# A nanobody against a TraR/DksA family regulator

Target, a TraR/DksA family transcriptional regulator from the Patescibacteria group: MAIPKDKLAELKETLLQEKERIQKNIKVLSKNMDFGDSPGMNNEEADESEETANELATIETLKDRVDNIDSALEKMAAGTYGVCDNCKGDIELELLEANPESAVCKKCKD

Starting nanobody: QVQLVESGGGLVQAEGSLRLSCLVSGDIFDDNSMGWYRQAPGKQREFVARIGHRGGLYYADSVRGRFTISKDNSKKTLYLQMGSLQPEDTAVYYCRLLYYDDYWGQGTQVTVSS

Modelled complex:
Amino acid sequence: MAIPKDKLAELKETLLQEKERIQKNIKVLSKNMDFGDSPGMNNEEADESEETANELATIETLKDRVDNIDSALEKMAAGTYGVCDNCKGDIELELLEANPESAVCKKCKD
Amino acid sequence: QVQLVESGGGLVQAEGSLRLSCLVSGDIFDDNSMGWYRQAPGKQREFVARIGHRGGLYYADSVRGRFTISKDNSKKTLYLQMGSLQPEDTAVYYCRLLYYDDYWGQGTQVTVSS
Repeated sequence: MAIPKDKLAELKETLLQEKERIQKNIKVLSKNMDFGDSPGMNNEEADESEETANELATIETLKDRVDNIDSALEKMAAGTYGVCDNCKGDIELELLEANPESAVCKKCKD
Repeated sequence: QVQLVESGGGLVQAEGSLRLSCLVSGDIFDDNSMGWYRQAPGKQREFVARIGHRGGLYYADSVRGRFTISKDNSKKTLYLQMGSLQPEDTAVYYCRLLYYDDYWGQGTQVTVSS
């Protein structure tokens, strides 16, 4: 099913705003980890910290989301947005309205 | 300061091959989403290929099977191997590196003659 032109524009704007928000969060989290470095950080204790591991995992998840948003925007520019990566069928508009970066349809997600 | 410097563009005959390089200065090369985009005269910039931050490879349908993206972490260099080139591949090719900001190179011209 073709996505209405006005709806596509709304979804694109949502993606752009969310990308900017996420990039700012990555920047803040990355600076906090750099700022927390001390002369003693070379002593292996930084890599073993549970708090540092949690912060790194958060950054990785945010980077995954930026990749997903970029993929959705690339598809919008190419005219292929809304096609499921798995089955190549249409992604339900309801799913795209709830999560514009979705790359698989409801059936393929289970 | 982060700089991206593209090279390897030029004039090539149809069905020819070309390899583009993008040298990244600075410490942000590793674990970044990076890619190539292109813009032909009078057209919007379009996606060509990207390596996601986890190493996933993404290609535009128009280049899949003909272009290969890769990187060399030791040289801090992103590559685009372009094969079976056609006149419609003529464009300025831009390197992109994505982290908490978007970084773009200046572009390198690729011209494919018939």

The site is helical. Target Glu60, Asp64, Asp67, Asp70 and Glu74 form an acidic stripe, beside which lie the nonpolar Ile26 and Val66 and the basic Lys19, Lys27 and Lys63. The binder's CDR1, CDR2 and framework meet the stripe, while CDR3 reaches across the neighbouring surface.

Every structure and outcome here is computed, and none is measured. Residues are numbered sequentially along each chain, without an antibody scheme, and all replacements are in the binder.

## 1. p.Arg50Ser + p.Leu98Phe

The predicted binding call for p.Arg50Ser + p.Leu98Phe is a loss. In the starting design, Arg50 of CDR2 forms salt bridges with target Asp67 and Glu74 and a hydrogen bond to Ser71, while Leu98 of CDR3 rests against target Val66. Serine gives up charge and reach, and phenylalanine adds bulk. Either could be responsible, since the variant cannot be placed reliably. The starting design remains the current lead.

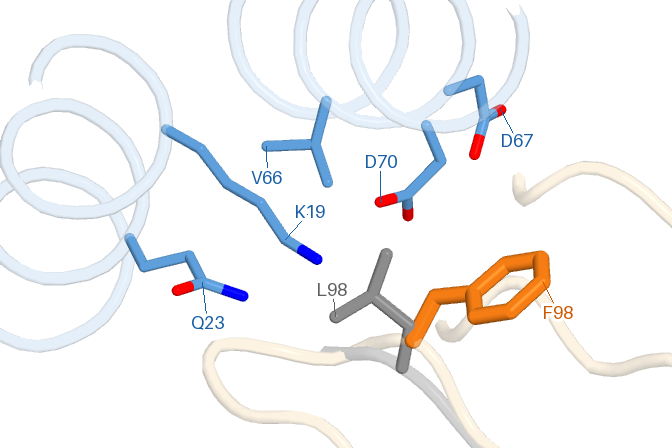
Binder p.Leu98Phe, with the old side chain gray, the new one orange, and target Lys19, Gln23, Val66, Asp67 and Asp70 blue. Each close-up shows one of several predicted models, with close polar atoms joined by dashes; the text follows the consensus of the predictions, so the two can differ.

## 2. p.Asp102Arg

Computationally, the binder carrying p.Asp102Arg binds less favorably than the current lead, and it is set aside. Asp102 in CDR3 pairs with target Lys19. No dependable pose emerges for the variant, but reversing the charge probably turns that attraction into repulsion.

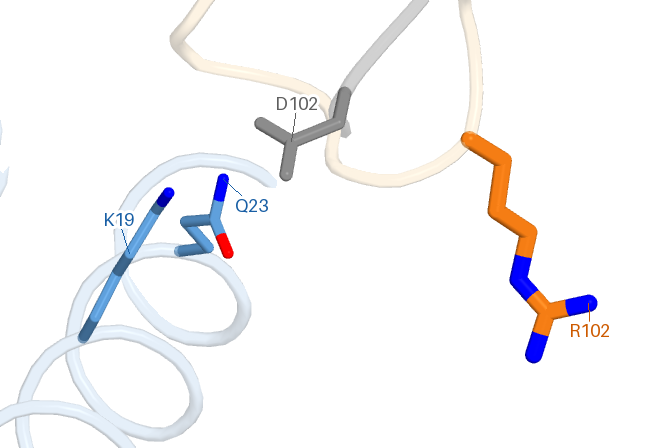
Binder p.Asp102Arg, overlaid on the earlier pose, with target Lys19 and Gln23.

## 3. p.Leu98Thr

Where p.Leu98Thr is made, predicted affinity climbs. In place of leucine's packing against target Val66, the smaller, more polar threonine only grazes Gln23, Val66 and Asp70. Its CDR3 neighbour Tyr99, however, now lies against target Ile26 and hydrogen-bonds to Ser30. The benefit may therefore be indirect, with less bulk at one position letting the next settle closer. This variant becomes the current lead.

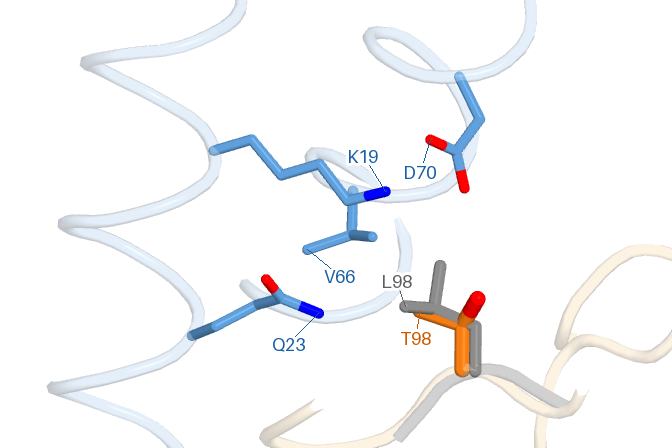
Binder p.Leu98Thr with target Lys19, Gln23, Val66 and Asp70.

## 4. p.Arg50His

For p.Arg50His, the computed binding call is a large loss. Histidine, shorter and mostly neutral, surrenders arginine's bonds to target Asp67, Ser71 and Glu74 and scarcely reaches the last of these. Elsewhere, binder Asn32 loses a hydrogen bond to target Lys63, while binder Asp101 gains a salt bridge to target Lys27. The acidic stripe appears to favor a long cation here, and Arg50 stays.

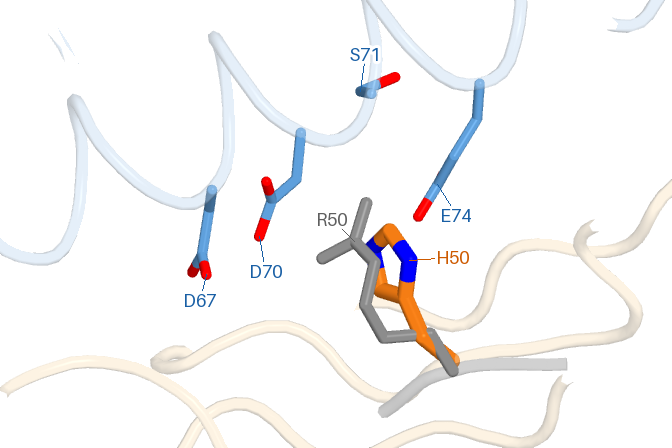
Binder p.Arg50His with target Asp67, Asp70, Ser71 and Glu74.

## 5. p.Arg50Tyr + p.Tyr100Gly

As modelled, the binder carrying p.Arg50Tyr + p.Tyr100Gly binds far less favorably than the current lead. Tyr50 offers hydrogen bonds to target Asp67 and Asp70, but no compensating charge. In CDR3, glycine removes the ring that lay against target Ile26 and Lys27, leaving only glancing contact. Both changes plausibly cost something, despite a salt bridge gained between binder Asp101 and target Lys27. Neither is kept.

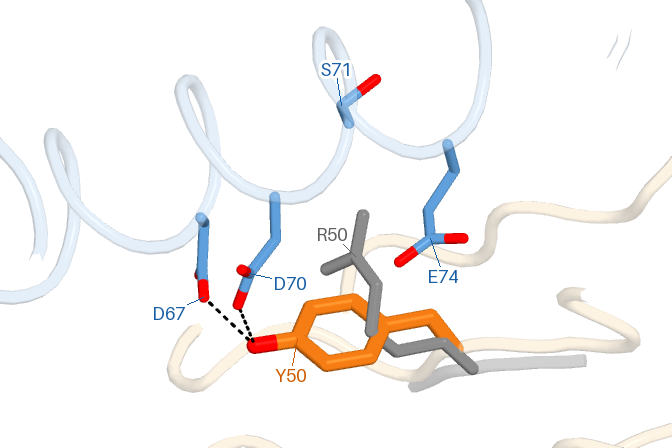
Binder p.Arg50Tyr with target Asp67, Asp70, Ser71 and Glu74.

## 6. p.His53Trp

With p.His53Trp, predicted affinity is preserved. His53 in CDR2 hydrogen-bonds to target Glu60 and Asp64 and sits against Lys63 and Asp64, while its backbone bonds to Asp67. Tryptophan, also an aromatic hydrogen-bond donor, keeps most of this but trades the Glu60 bond for packing. Binder Asp101 gains a salt bridge to target Lys27 as binder Asn32 lets go of target Lys63. The exchanges seem to balance, and the current lead retains histidine.

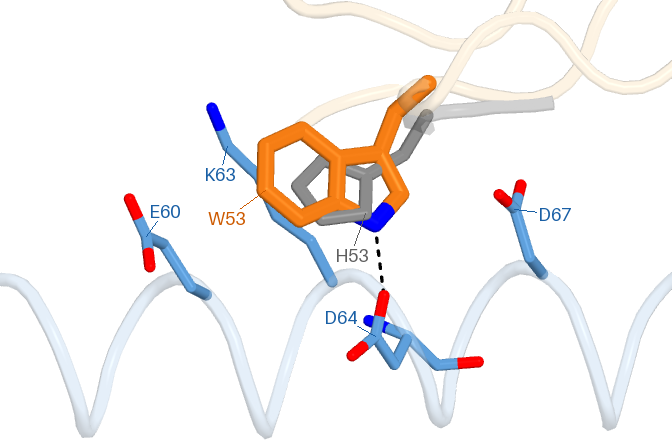
Binder p.His53Trp with target Glu60, Lys63, Asp64 and Asp67.

## 7. p.Tyr100Met + p.Asp101Tyr

The predicted binding call for p.Tyr100Met + p.Asp101Tyr is a gain. Flexible, nonpolar Met100 maintains CDR3's packing against target Ile26 and Lys27. Binder Asp101 only brushes target Gln23 and Lys27, whereas Tyr101 both lies against Lys27 and hydrogen-bonds to it. Tyrosine can suit lysine's hydrocarbon stem as well as its polar tip, which may explain the gain, though neither replacement is tested alone. Both enter the current lead.

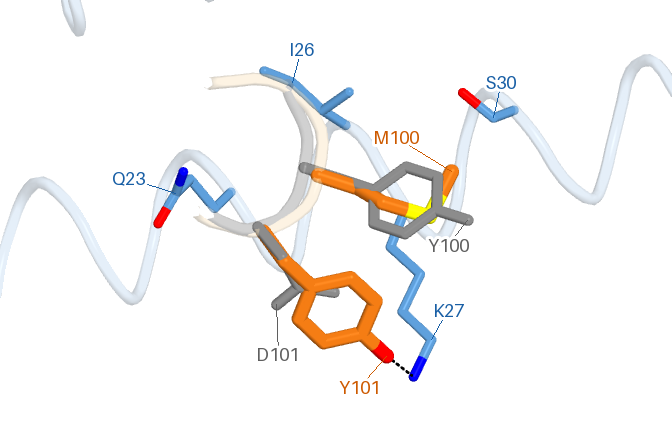
Binder p.Tyr100Met + p.Asp101Tyr with target Gln23, Ile26, Lys27 and Ser30.

## 8. p.Tyr58Glu + p.Arg96Lys

Computationally, p.Tyr58Glu + p.Arg96Lys gives more favorable binding than the current lead. In CDR2, Glu58 turns a marginal contact with target Ser71 into a hydrogen bond, although it approaches the like-charged Glu74. In CDR3, Lys96 keeps arginine's salt bridge to target Asp70 and its proximity to Lys19.

The surroundings also shift. Framework Tyr37 gains a hydrogen bond and packing with target Glu74, binder Arg50 releases target Asp67 and Ser71, and binder Asp102 comes near target Asp70. These mixed changes do not identify a cause. Both replacements are carried forward.

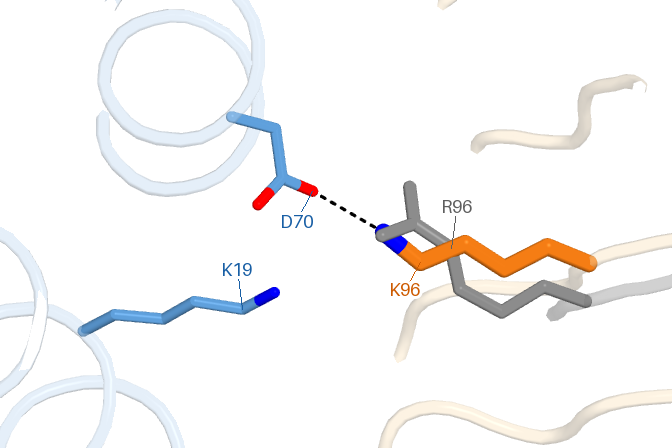
Binder p.Arg96Lys with target Lys19 and Asp70.

## 9. p.Arg54Tyr + p.Asp102Thr

Where p.Arg54Tyr + p.Asp102Thr is made, expected affinity falls steeply. In the current lead, Arg54 of CDR2 pairs with target Asp64, and binder Asp102 pairs with target Lys19 while hydrogen-bonding to Gln23. The variant has no trustworthy pose, perhaps because neutral side chains remove ionic anchors from both loops at once. The pair is discarded.

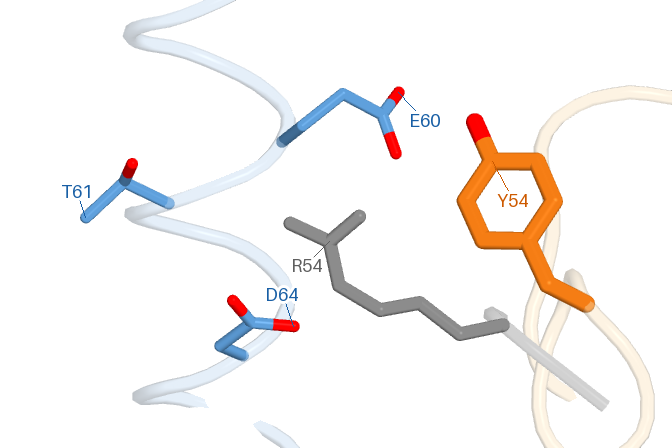
Binder p.Arg54Tyr, overlaid on the earlier pose, with target Glu60, Thr61 and Asp64.

## 10. p.Ser33Glu + p.Lys96Tyr

The computed call for p.Ser33Glu + p.Lys96Tyr is a large loss of binding. Ser33 in CDR1 hydrogen-bonds to target Asp67, so glutamate would put acid beside acid. Tyrosine, meanwhile, cannot reproduce the salt bridge from binder Lys96 to target Asp70. With the variant's placement uncertain, these explanations remain inferences. The current lead stands.

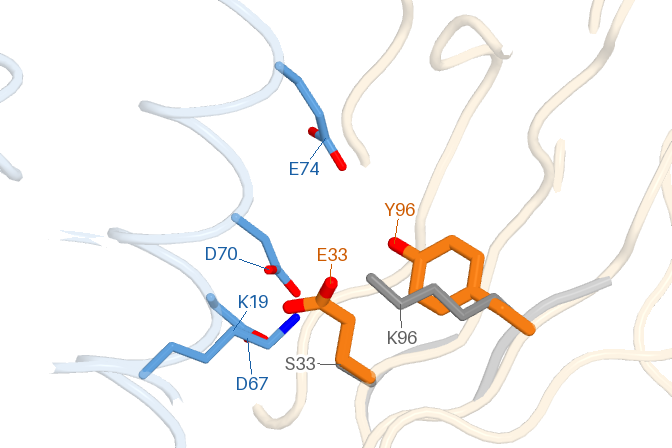
Binder p.Ser33Glu + p.Lys96Tyr, overlaid on the earlier pose, with target Lys19, Asp67, Asp70 and Glu74.

## 11. p.Lys96Tyr

The binder carrying p.Lys96Tyr alone is predicted to bind far less favorably than the current lead. The ring settles against target Glu74 and Ala77, and the Asp70 salt bridge disappears. Binder Asp102 no longer sits near target Asp70, but neither that relief nor the new packing appears to repay the lost ion pair. This replacement could account for the previous result by itself, leaving the effect of binder Glu33 unresolved. Lys96 stays.

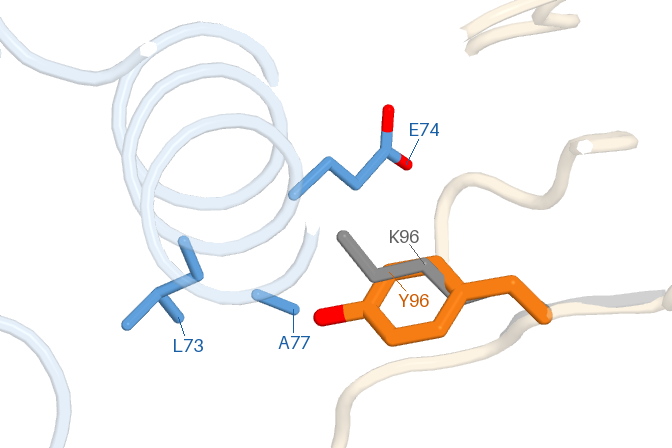
Binder p.Lys96Tyr, with the old binder overlaid on the new pose, and target Leu73, Glu74 and Ala77.

## 12. p.Ser33Tyr + p.Arg50Glu

With p.Ser33Tyr + p.Arg50Glu, modelled affinity drops sharply. A bulky ring replaces the small CDR1 serine that bonds to target Asp67, and an acid replaces the CDR2 partner of target Glu74. Crowding and repulsion are both plausible, but no reliable complex is available to distinguish them. Neither replacement is adopted.

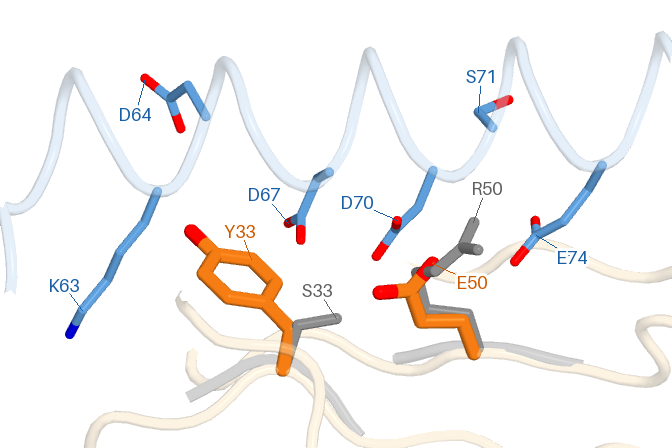
Binder p.Ser33Tyr + p.Arg50Glu, overlaid on the earlier pose, with target Lys63, Asp64, Asp67, Asp70, Ser71 and Glu74.

## 13. p.Arg54Ile + p.Asp102Pro

For p.Arg54Ile + p.Asp102Pro, the predicted binding call is a large loss. As in trial 9, the charges that pair with target Asp64 and Lys19 are removed together, and the binder finds no convincing position. Proline may also distort CDR3 by restricting its backbone. The current lead is unchanged.

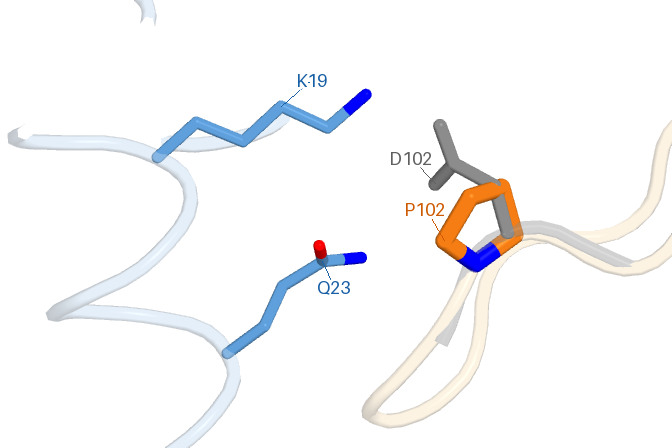
Binder p.Asp102Pro, overlaid on the earlier pose, with target Lys19 and Gln23.

## 14. p.Tyr99His + p.Met100Tyr

Computationally, the binder carrying p.Tyr99His + p.Met100Tyr binds less favorably than the current lead. His99 keeps a backbone hydrogen bond to target Gln23 but loses tyrosine's packing against Ile26 and Lys63 and its bond to Ser30. The restored binder Tyr100 covers target Ile26, Lys27 and Ser30 and takes over the Ser30 bond, while binder Tyr101 stops packing against target Lys27. Recovering the hydrogen bond seems insufficient to offset the lost packing, and the pair is dropped.

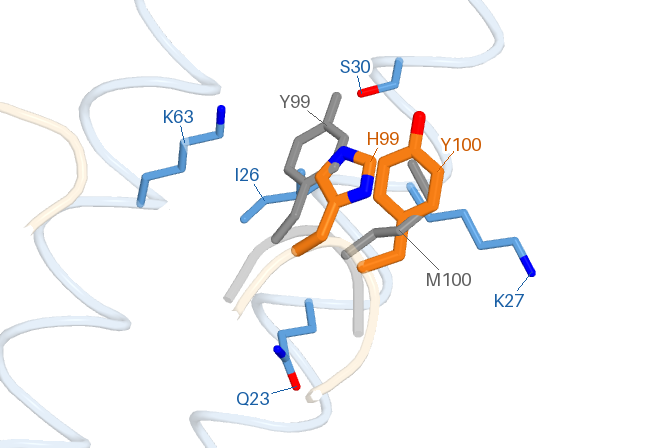
Binder p.Tyr99His + p.Met100Tyr with target Gln23, Ile26, Lys27, Ser30 and Lys63.

## 15. p.His53Met + p.Thr98Lys

Where p.His53Met + p.Thr98Lys is made, predicted affinity plunges. Methionine cannot supply histidine's side-chain hydrogen bonds to target Glu60 and Asp64. Lysine introduces length and charge where compact threonine only skims target Gln23, Val66 and Asp70. The pose is too uncertain to assign the loss to either, and neither is retained.

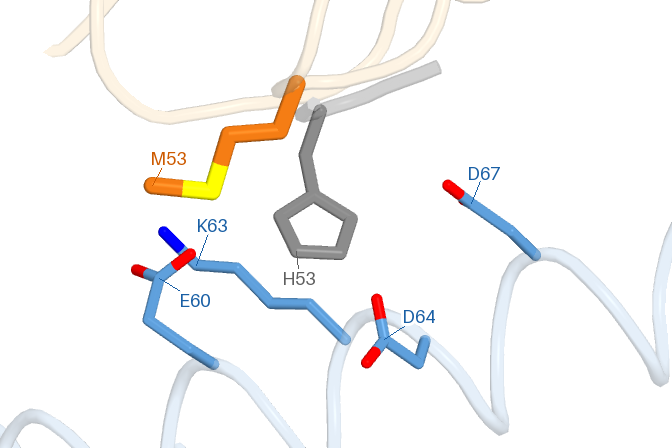
Binder p.His53Met, overlaid on the earlier pose, with target Glu60, Lys63, Asp64 and Asp67.

## 16. p.Tyr101Val + p.Asp102Ser

The modelled binding call for p.Tyr101Val + p.Asp102Ser is a large loss. Valine gives up tyrosine's hold on target Lys27 and hardly meets Gln23. Serine makes no lasting contact where aspartate engaged target Lys19 and Gln23. Binder Lys96 also loses its salt bridge to target Asp70, suggesting that the disturbance spreads along CDR3. The current lead stands.

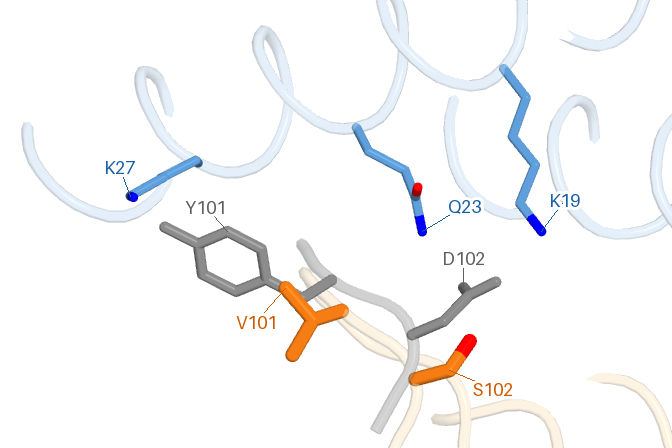
Binder p.Tyr101Val + p.Asp102Ser with target Lys19, Gln23 and Lys27.

## 17. p.Arg54Ile

The binder carrying p.Arg54Ile alone is computed to bind less favorably than the current lead, and it is not kept. Isoleucine forfeits the salt bridge to target Asp64 and makes only faint contact with Glu60. The loss is smaller than in trial 13, implying that p.Asp102Pro adds its own cost there.

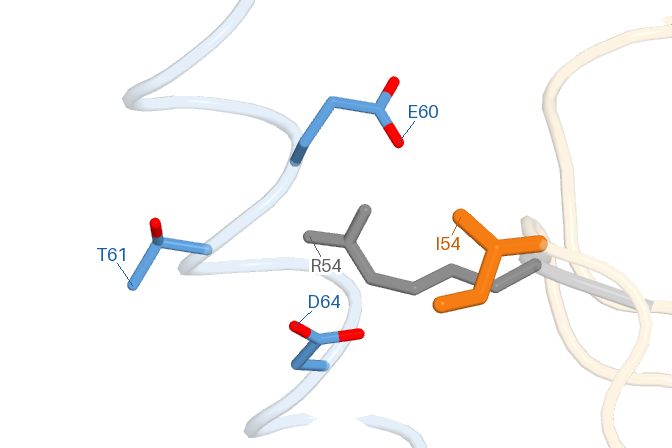
Binder p.Arg54Ile with target Glu60, Thr61 and Asp64.

## 18. p.Arg54Lys

With p.Arg54Lys, expected affinity holds about level. Lysine preserves the salt bridge to target Asp64, although binder His53 loses its backbone bond to target Asp67. Set beside the isoleucine result, this suggests that positive charge matters more here than arginine's particular shape. The current lead keeps Arg54.

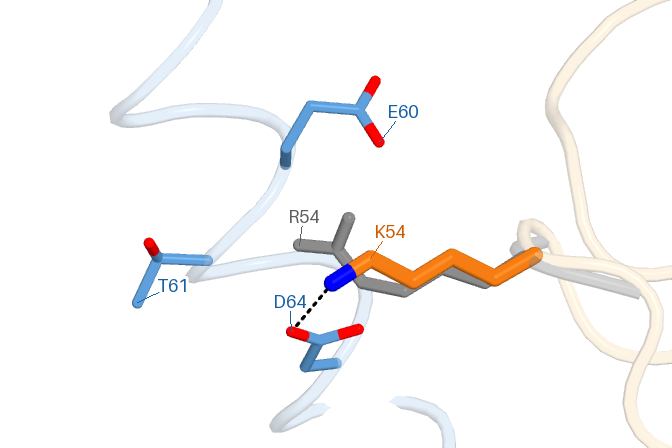
Binder p.Arg54Lys with target Glu60, Thr61 and Asp64.

## The final design and the target's preferences

The best design is that of trial 8, carrying p.Tyr58Glu + p.Arg96Lys + p.Leu98Thr + p.Tyr100Met + p.Asp101Tyr. Its predicted binding is far better than the starting nanobody's, and its interface is modelled with confidence.

Final sequence: QVQLVESGGGLVQAEGSLRLSCLVSGDIFDDNSMGWYRQAPGKQREFVARIGHRGGLEYADSVRGRFTISKDNSKKTLYLQMGSLQPEDTAVYYCKLTYMYDYWGQGTQVTVSS

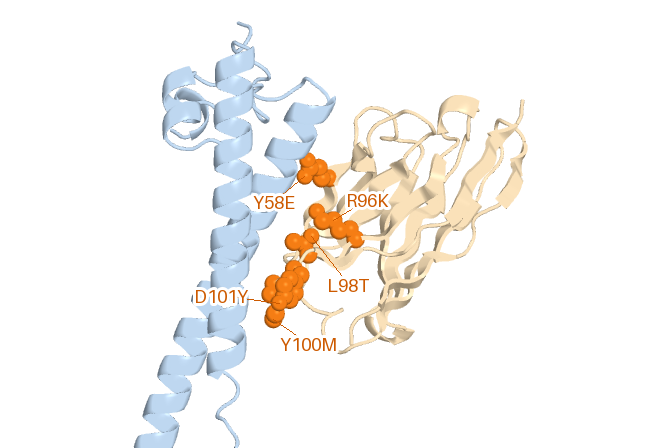
The final complex, with the target pale blue, the binder pale orange and side chains that differ from the start as orange spheres.

Along the acidic stripe, the predictions favor long cations: binder Arg50 opposite target Glu74, arginine or lysine at 54 opposite Asp64, and lysine at 96 opposite Asp70. An aromatic hydrogen-bond donor, histidine or tryptophan, suits position 53. Binder Ser33 bonds to target Asp67, and framework Tyr37 and Phe47 rest against target Glu74, though none of these is tested alone. Binder Glu58 is supported only in company with Lys96.

In the rest of CDR3, the predictions favor compact threonine at 98, followed by Tyr99, Met100 and Tyr101 to cover target Ile26 and Lys27, and an acid at 102 facing target Lys19.

They disfavor neutralizing or reversing the charges at binder positions 50, 54, 96 and 102, even where new hydrogen bonds or packing appear in exchange. Combinations that strip packing from positions 99 to 101 also fare poorly in the models.